Minibinder variants against a HicB-like antitoxin

A leucine flanked by glutamates stands out on one helix of the target, a bacterial HicB-like antitoxin domain-containing protein, offering a greasy foothold beside a strip of negative charge. A 94-residue minibinder meets this helix and the neighbouring strands with two helices and its loops. All structures and binding changes here are computed, not measured, and reflect how a predictive model judges each variant's interface.

Target sequence: MKGQKTIHSYSVFYETARGGGYVAYVPTLPGCHTQGETLEEAEKNIREAVELYLESMTLHNESIPQESKSFQSTIYIPTPLRTF

Starting binder: GPPAIRILLEADHARRLVRLRVRGVSPKLVDGLGRRILRERGSNLRTAATALVRRFIRVAGLARARAEVTVDERRRRVLVEIEAEPTPDIDLDQ

The two are predicted to dock like this:
Amino acid sequence: MKGQKTIHSYSVFYETARGGGYVAYVPTLPGCHTQGETLEEAEKNIREAVELYLESMTLHNESIPQESKSFQSTIYIPTPLRTF
Amino acid sequence: GPPAIRILLEADHARRLVRLRVRGVSPKLVDGLGRRILRERGSNLRTAATALVRRFIRVAGLARARAEVTVDERRRRVLVEIEAEPTPDIDLDQ
């Protein structure tokens, strides 16, 4: 095998939109975002958006960003907030 | 008022060149669109470029988009102008 493919993995975040549907974005790739009417559509669209993004970087000889190890947690804040 | 998103994109097949000027959208996404337009082969470049632009509007999450695709079929040169707004429920500046 002469060629060696490099697999790049990126975290994708999905949010529900107020009027219905979904927004998807990739924090490691600034400005790489999309939307879809369904989660399946949003996932398909974000994959294409990432492909466009990386194609541009490759054509311009830019280093493709690699996602570092990440950690997620949830914090809980009571509301309303106290004011003085 | 002026649109939050403005895209001006030129794809010149003879020179294999993409030129772009953008506001409010990642230039990498727009460059990718231009490169896909450059890879179109065959007749009816206007129809193919228009389909790619319509797909791009969905992929880039553009709201209330107005797009104009101008094609010089003889020179195989495509100019794309898009004015749009971001989807209201999205704040992905970073």

Every substitution is made in the binder. Each round is compared with the baseline, the best design up to that point.

1. After S26M, does the binder bind more or less avidly? Less avidly, the prediction suggests. The small loop serine rests against target G31, and with methionine the binder cannot be placed reliably. The spot may be too snug for a long side chain.

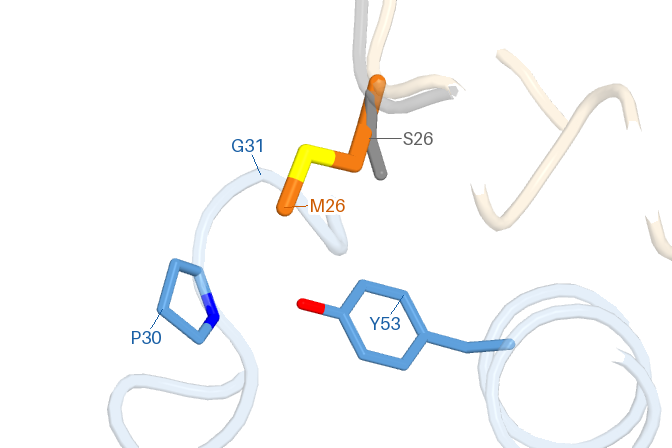
S26M near target P30, G31 and Y53, with the old side chain gray, the new one orange and target residues blue. Each close-up shows one of several predicted models, with close polar atoms joined by dashes; a bond that most other predictions lack is treated as absent in the text.

2. Does G32Y impair binding? Yes, predicted binding is impaired. This glycine in the binder's first helix only grazes target L52 and S56. The tyrosine variant has no dependable docking, perhaps because a ring holds the helices apart.

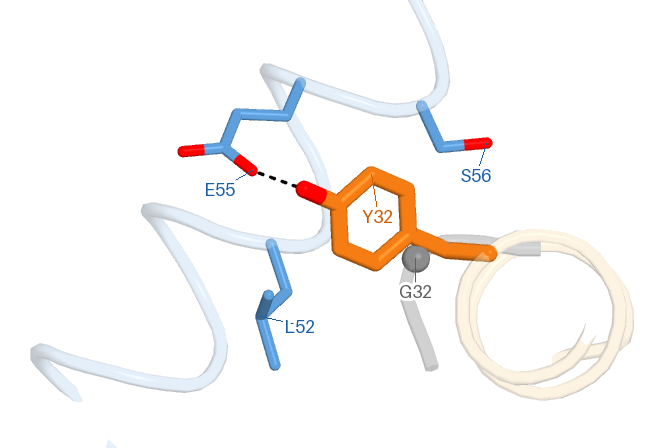
G32Y beside target L52, E55 and S56.

3. Is G32A+A48D+R55K neutral as far as binding goes? No, it is predicted to be detrimental. Binder R55, on the second helix, hydrogen-bonds to target N45 and forms a salt bridge with E48, while binder A48 has no lasting contact. The variant's placement is uncertain, and no single substitution can be blamed.

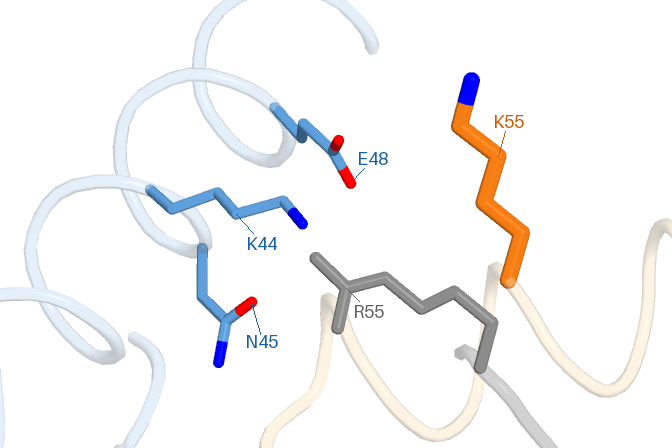
R55K beside target K44, N45 and E48.

4. Is D31N likely to strengthen binding? No, it is expected to weaken it. The first-helix aspartate hydrogen-bonds to target S56. Asparagine has a similar shape, so the missing charge may matter, though the new complex is too uncertain to show how.

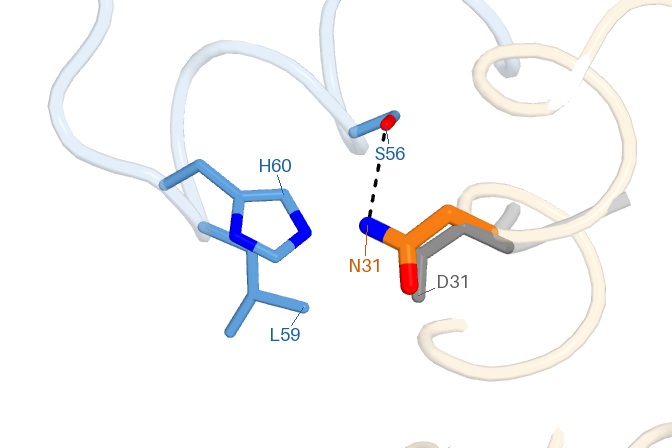
D31N beside target S56, L59 and H60.

5. With K28H, is the target held more or less avidly? More avidly, by prediction, and this becomes the baseline. The first-helix lysine lies against target Y53, S56 and M57 and forms a salt bridge with E62. Histidine keeps those neighbours and hydrogen-bonds to E62 instead, while binder L92 loses touch with target H33. A flat, less flexible side chain may suit this partly hydrophobic patch.

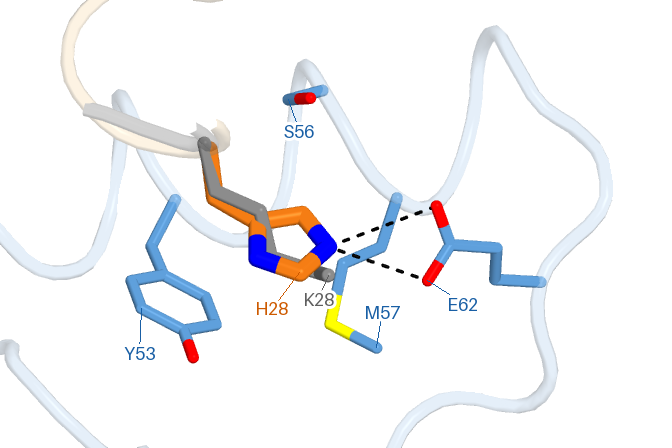
K28H among target Y53, S56, M57 and E62.

6. Does S26R+R39W+T87S impair binding? Yes, modelled binding is severely impaired. In the baseline, binder S26 and T87 touch target G31 and Q35, and binder R39 pairs with target E55. Tryptophan cannot keep that salt bridge, but with three substitutions and no trustworthy structure, the cause stays open.

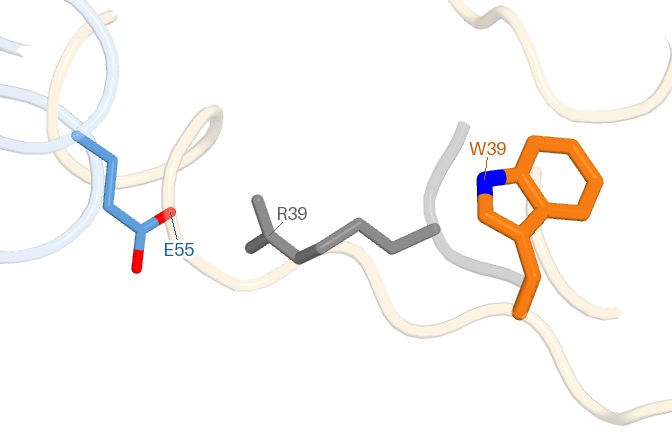
R39W near target E55, with the variant laid onto the earlier design's pose.

7. Is R36Y a neutral change? No, it is predicted to be highly detrimental. This first-helix arginine lies across target L52 and forms salt bridges with E48, E51 and E55. The tyrosine variant finds no convincing fit, probably because a neutral ring cannot complement that acidic cluster.

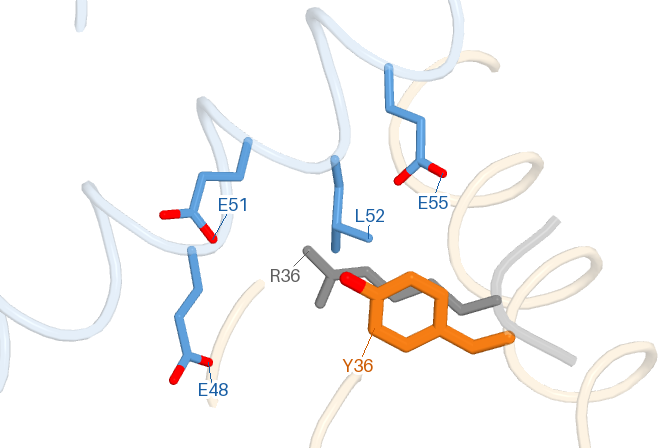
R36Y facing target E48, E51, L52 and E55.

8. Is L29F likely to strengthen binding? No, predicted binding falls sharply. The first-helix leucine nestles against target A49 and Y53. Phenylalanine is also hydrophobic, yet leaves the docking uncertain, which suggests that size and shape matter here.

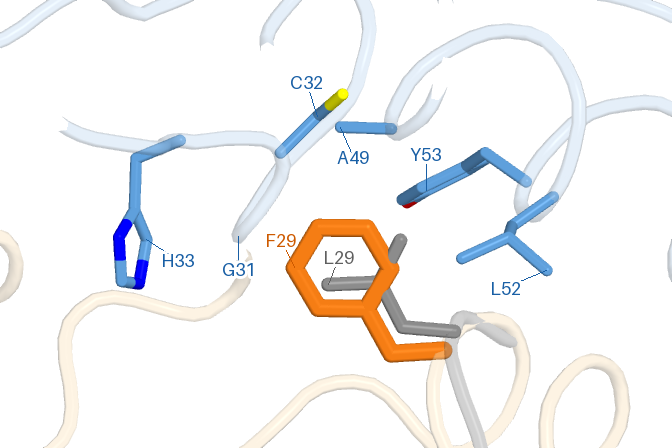
L29F among target C32, A49, L52 and Y53.

9. After S26M on the baseline carrying H28, is binding more or less avid? Less avid, the model suggests. Methionine reaches beyond target G31 to P30 and Y53, and binder L92 gains contact with target Y25. These added contacts do not explain the loss.

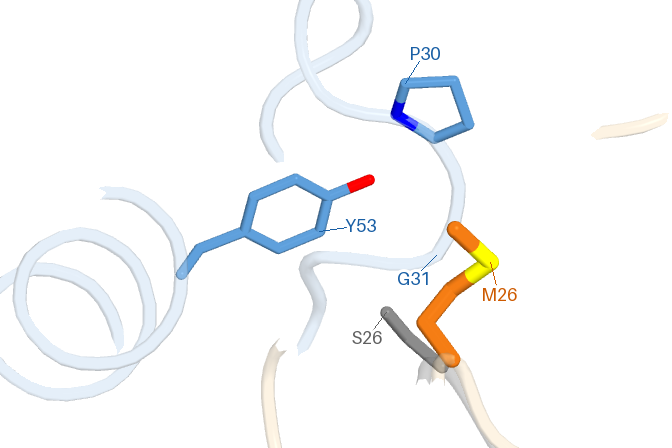
S26M beside target P30, G31 and Y53.

10. Does H28R impair binding? Yes, computed binding suffers. Arginine could in principle pair with target E62, but no reliable arrangement emerges. Like lysine, it may be too long and flexible to match histidine's fit against target Y53 and M57.

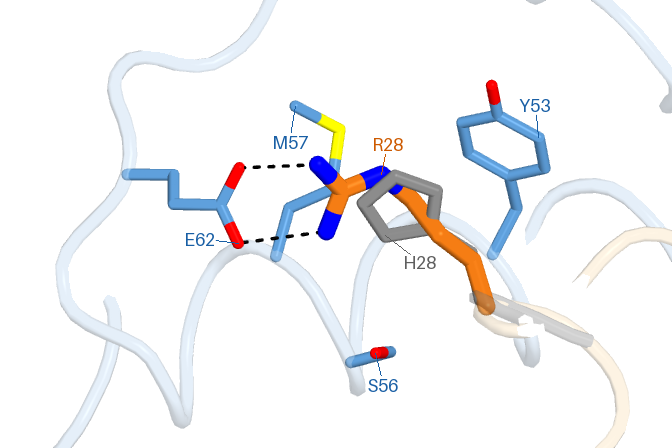
H28R among target Y53, S56, M57 and E62.

11. Is H28N neutral for binding? No, the predicted effect is detrimental, and the new contacts are unresolved. Asparagine can form hydrogen bonds, but may lack the reach and ring surface that let histidine engage both E62 and Y53 of the target.

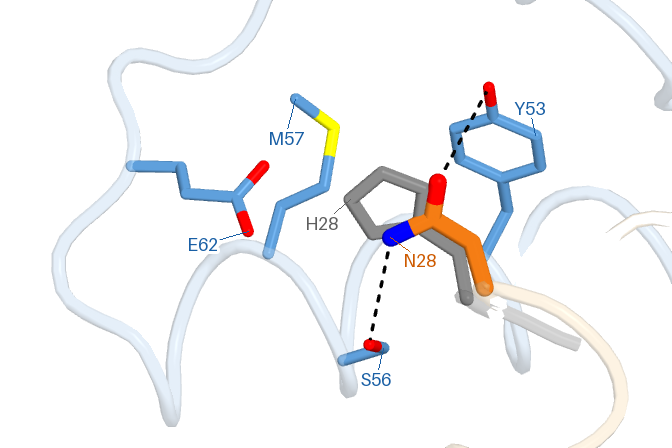
H28N among target Y53, S56, M57 and E62.

12. Is R35H likely to strengthen binding? Yes, the predicted gain is large, and the substitution joins the baseline. Both side chains lean from the first helix onto target L59, so the contacts leave the gain unexplained. A compact, mostly uncharged ring may be a better neighbour for leucine.

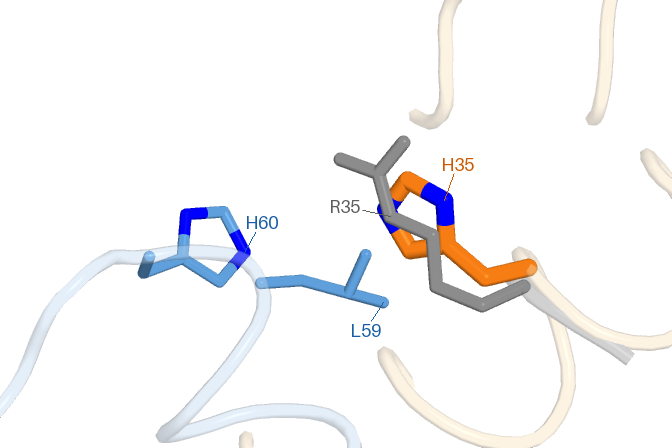
R35H beside target L59 and H60.

13. After R55G, does the binder hold on more or less avidly? Far less avidly, in the model. Glycine removes a positive charge near target K44, but also the bonds to N45 and E48. Binder R58 takes up those two partners, apparently without making up the loss, and binder H28 shifts its hydrogen bond from target E62 to S56. Glycine may also loosen the helix.

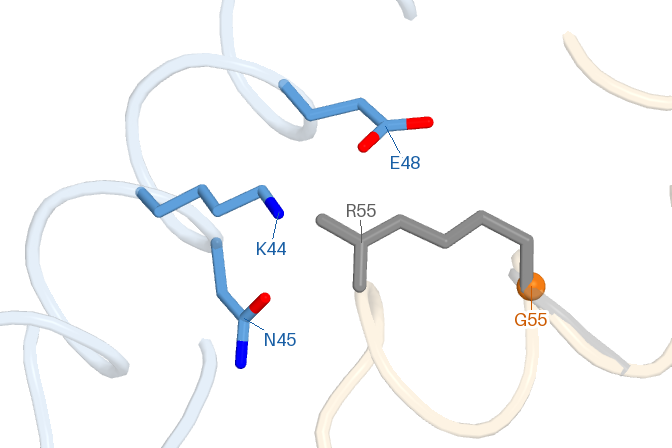
R55G beside target K44, N45 and E48.

14. Does S26T impair binding? No, predicted binding is left about the same. Threonine keeps the contact with target G31 and adds Y53. One extra methyl group seems tolerable but brings no clear benefit, so the baseline keeps serine.

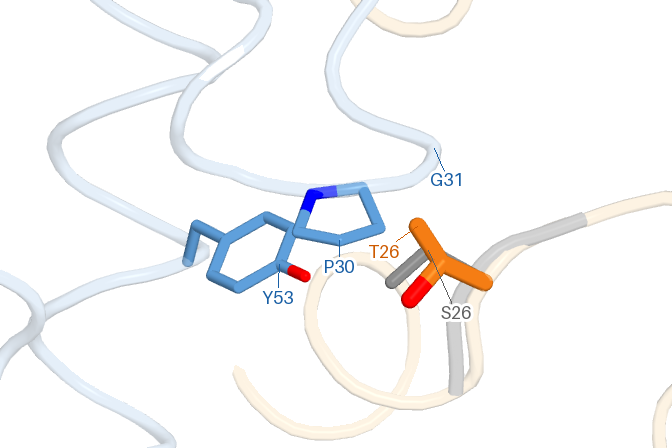
S26T beside target P30, G31 and Y53.

15. Is V59Y a neutral substitution? No, it is computed to be very damaging. The second-helix valine sits against target E48 and A49, with a backbone hydrogen bond to T34. Tyrosine keeps these and adds target N45 and L52, but binder R55 loses its hydrogen bond to N45 and its packing against E48. The ring plausibly crowds that arginine.

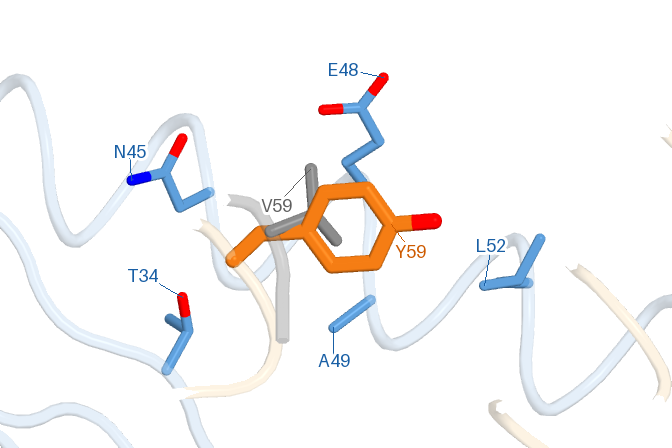
V59Y among target T34, N45, E48, A49 and L52.

16. Is L29F+V59M+A60I likely to strengthen binding? No, it is expected to weaken it greatly. Binder F29 adds target C32 and binder M59 adds target N45, while position 60 still only brushes the surface. Binder R55 no longer rests on target E48, and binder R58 loses its backbone hydrogen bond to target T34. The combined bulk may be responsible, and L29F alone is already unfavorable in round 8.

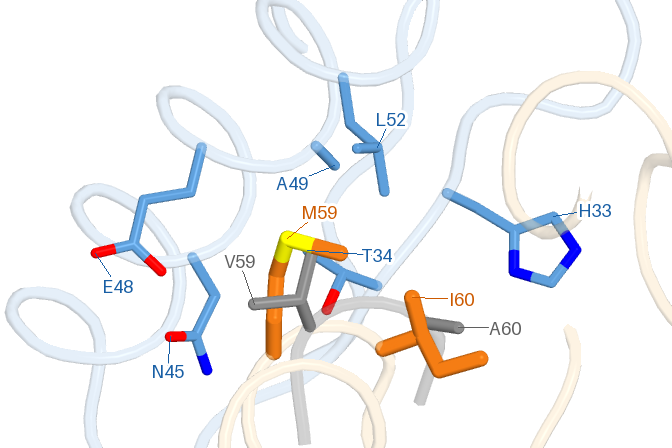
V59M+A60I near target H33, T34, N45, E48, A49 and L52.

17. After G61A+D91P+D93V, is binding more or less avid? More avid, by prediction, and all three loop substitutions enter the baseline. Alanine settles onto target T34 and Q35, which glycine only skims. Proline gives up a salt bridge with target R18, while valine reaches target G31 from a previously unengaged position. Binder D89 gains a hydrogen bond to the backbone of target R18, and binder I90 meets target T34. Better packing may explain the gain, but no substitution can be credited alone.

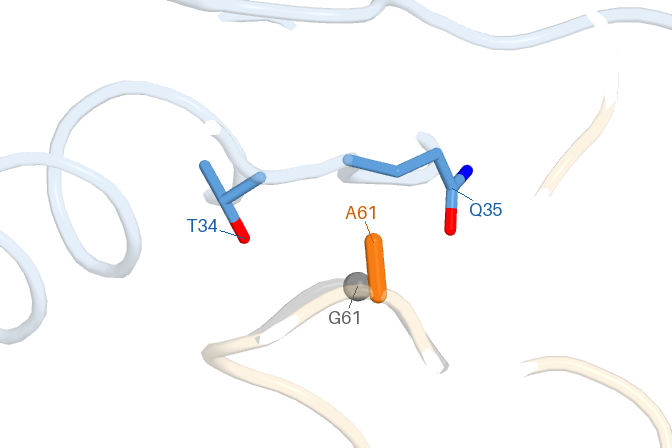
G61A beside target T34 and Q35.

18. Does D31E impair binding? Yes, predicted binding is badly impaired. Glutamate keeps the hydrogen bonds that aspartate now makes to target S56 and H60, and also presses against H60. However, binder H28 trades its bond to target E62 for one to S56, and binder V93 leaves target G31. The extra length may nudge the interface out of alignment.

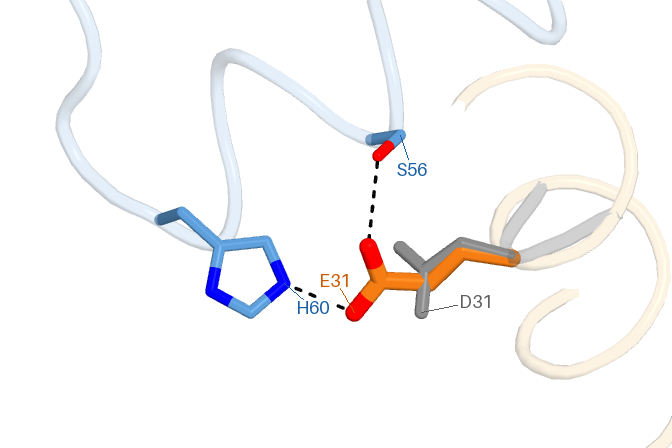
D31E beside target S56 and H60.

The best design is that of round 17, carrying K28H+R35H+G61A+D91P+D93V. Its interface is confidently modelled, and its predicted binding is far better than that of the starting binder.

Final binder: GPPAIRILLEADHARRLVRLRVRGVSPHLVDGLGHRILRERGSNLRTAATALVRRFIRVAALARARAEVTVDERRRRVLVEIEAEPTPDIPLVQ

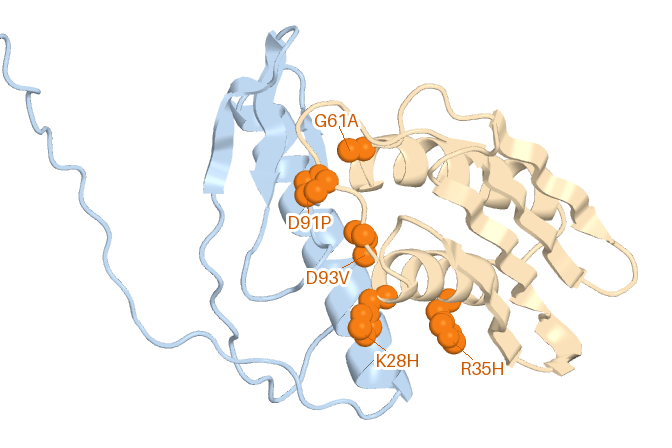
The final complex, with the target pale blue, the binder pale orange and side chains that differ from the start as orange spheres.

What does this target want from a binder? The predictions favor arginines facing its acidic helix, most clearly binder R36 against target E48, E51 and E55, and binder R55 against target N45 and E48. Binder R39 and R58 add salt bridges and F56 covers target L52, though none is tested alone. Toward the end of that target helix, they favor histidines at binder positions 28 and 35, and aspartate over asparagine or glutamate at 31.

Elsewhere they favor modest side chains on the binder: serine or threonine at 26, leucine at 29, glycine at 32 and valine at 59, with A61, P91 and V93 as a set in the loops. They disfavor giving up R36 or R55 and adding large side chains at 26, 29, 32 or 59, even when those touch more of the target.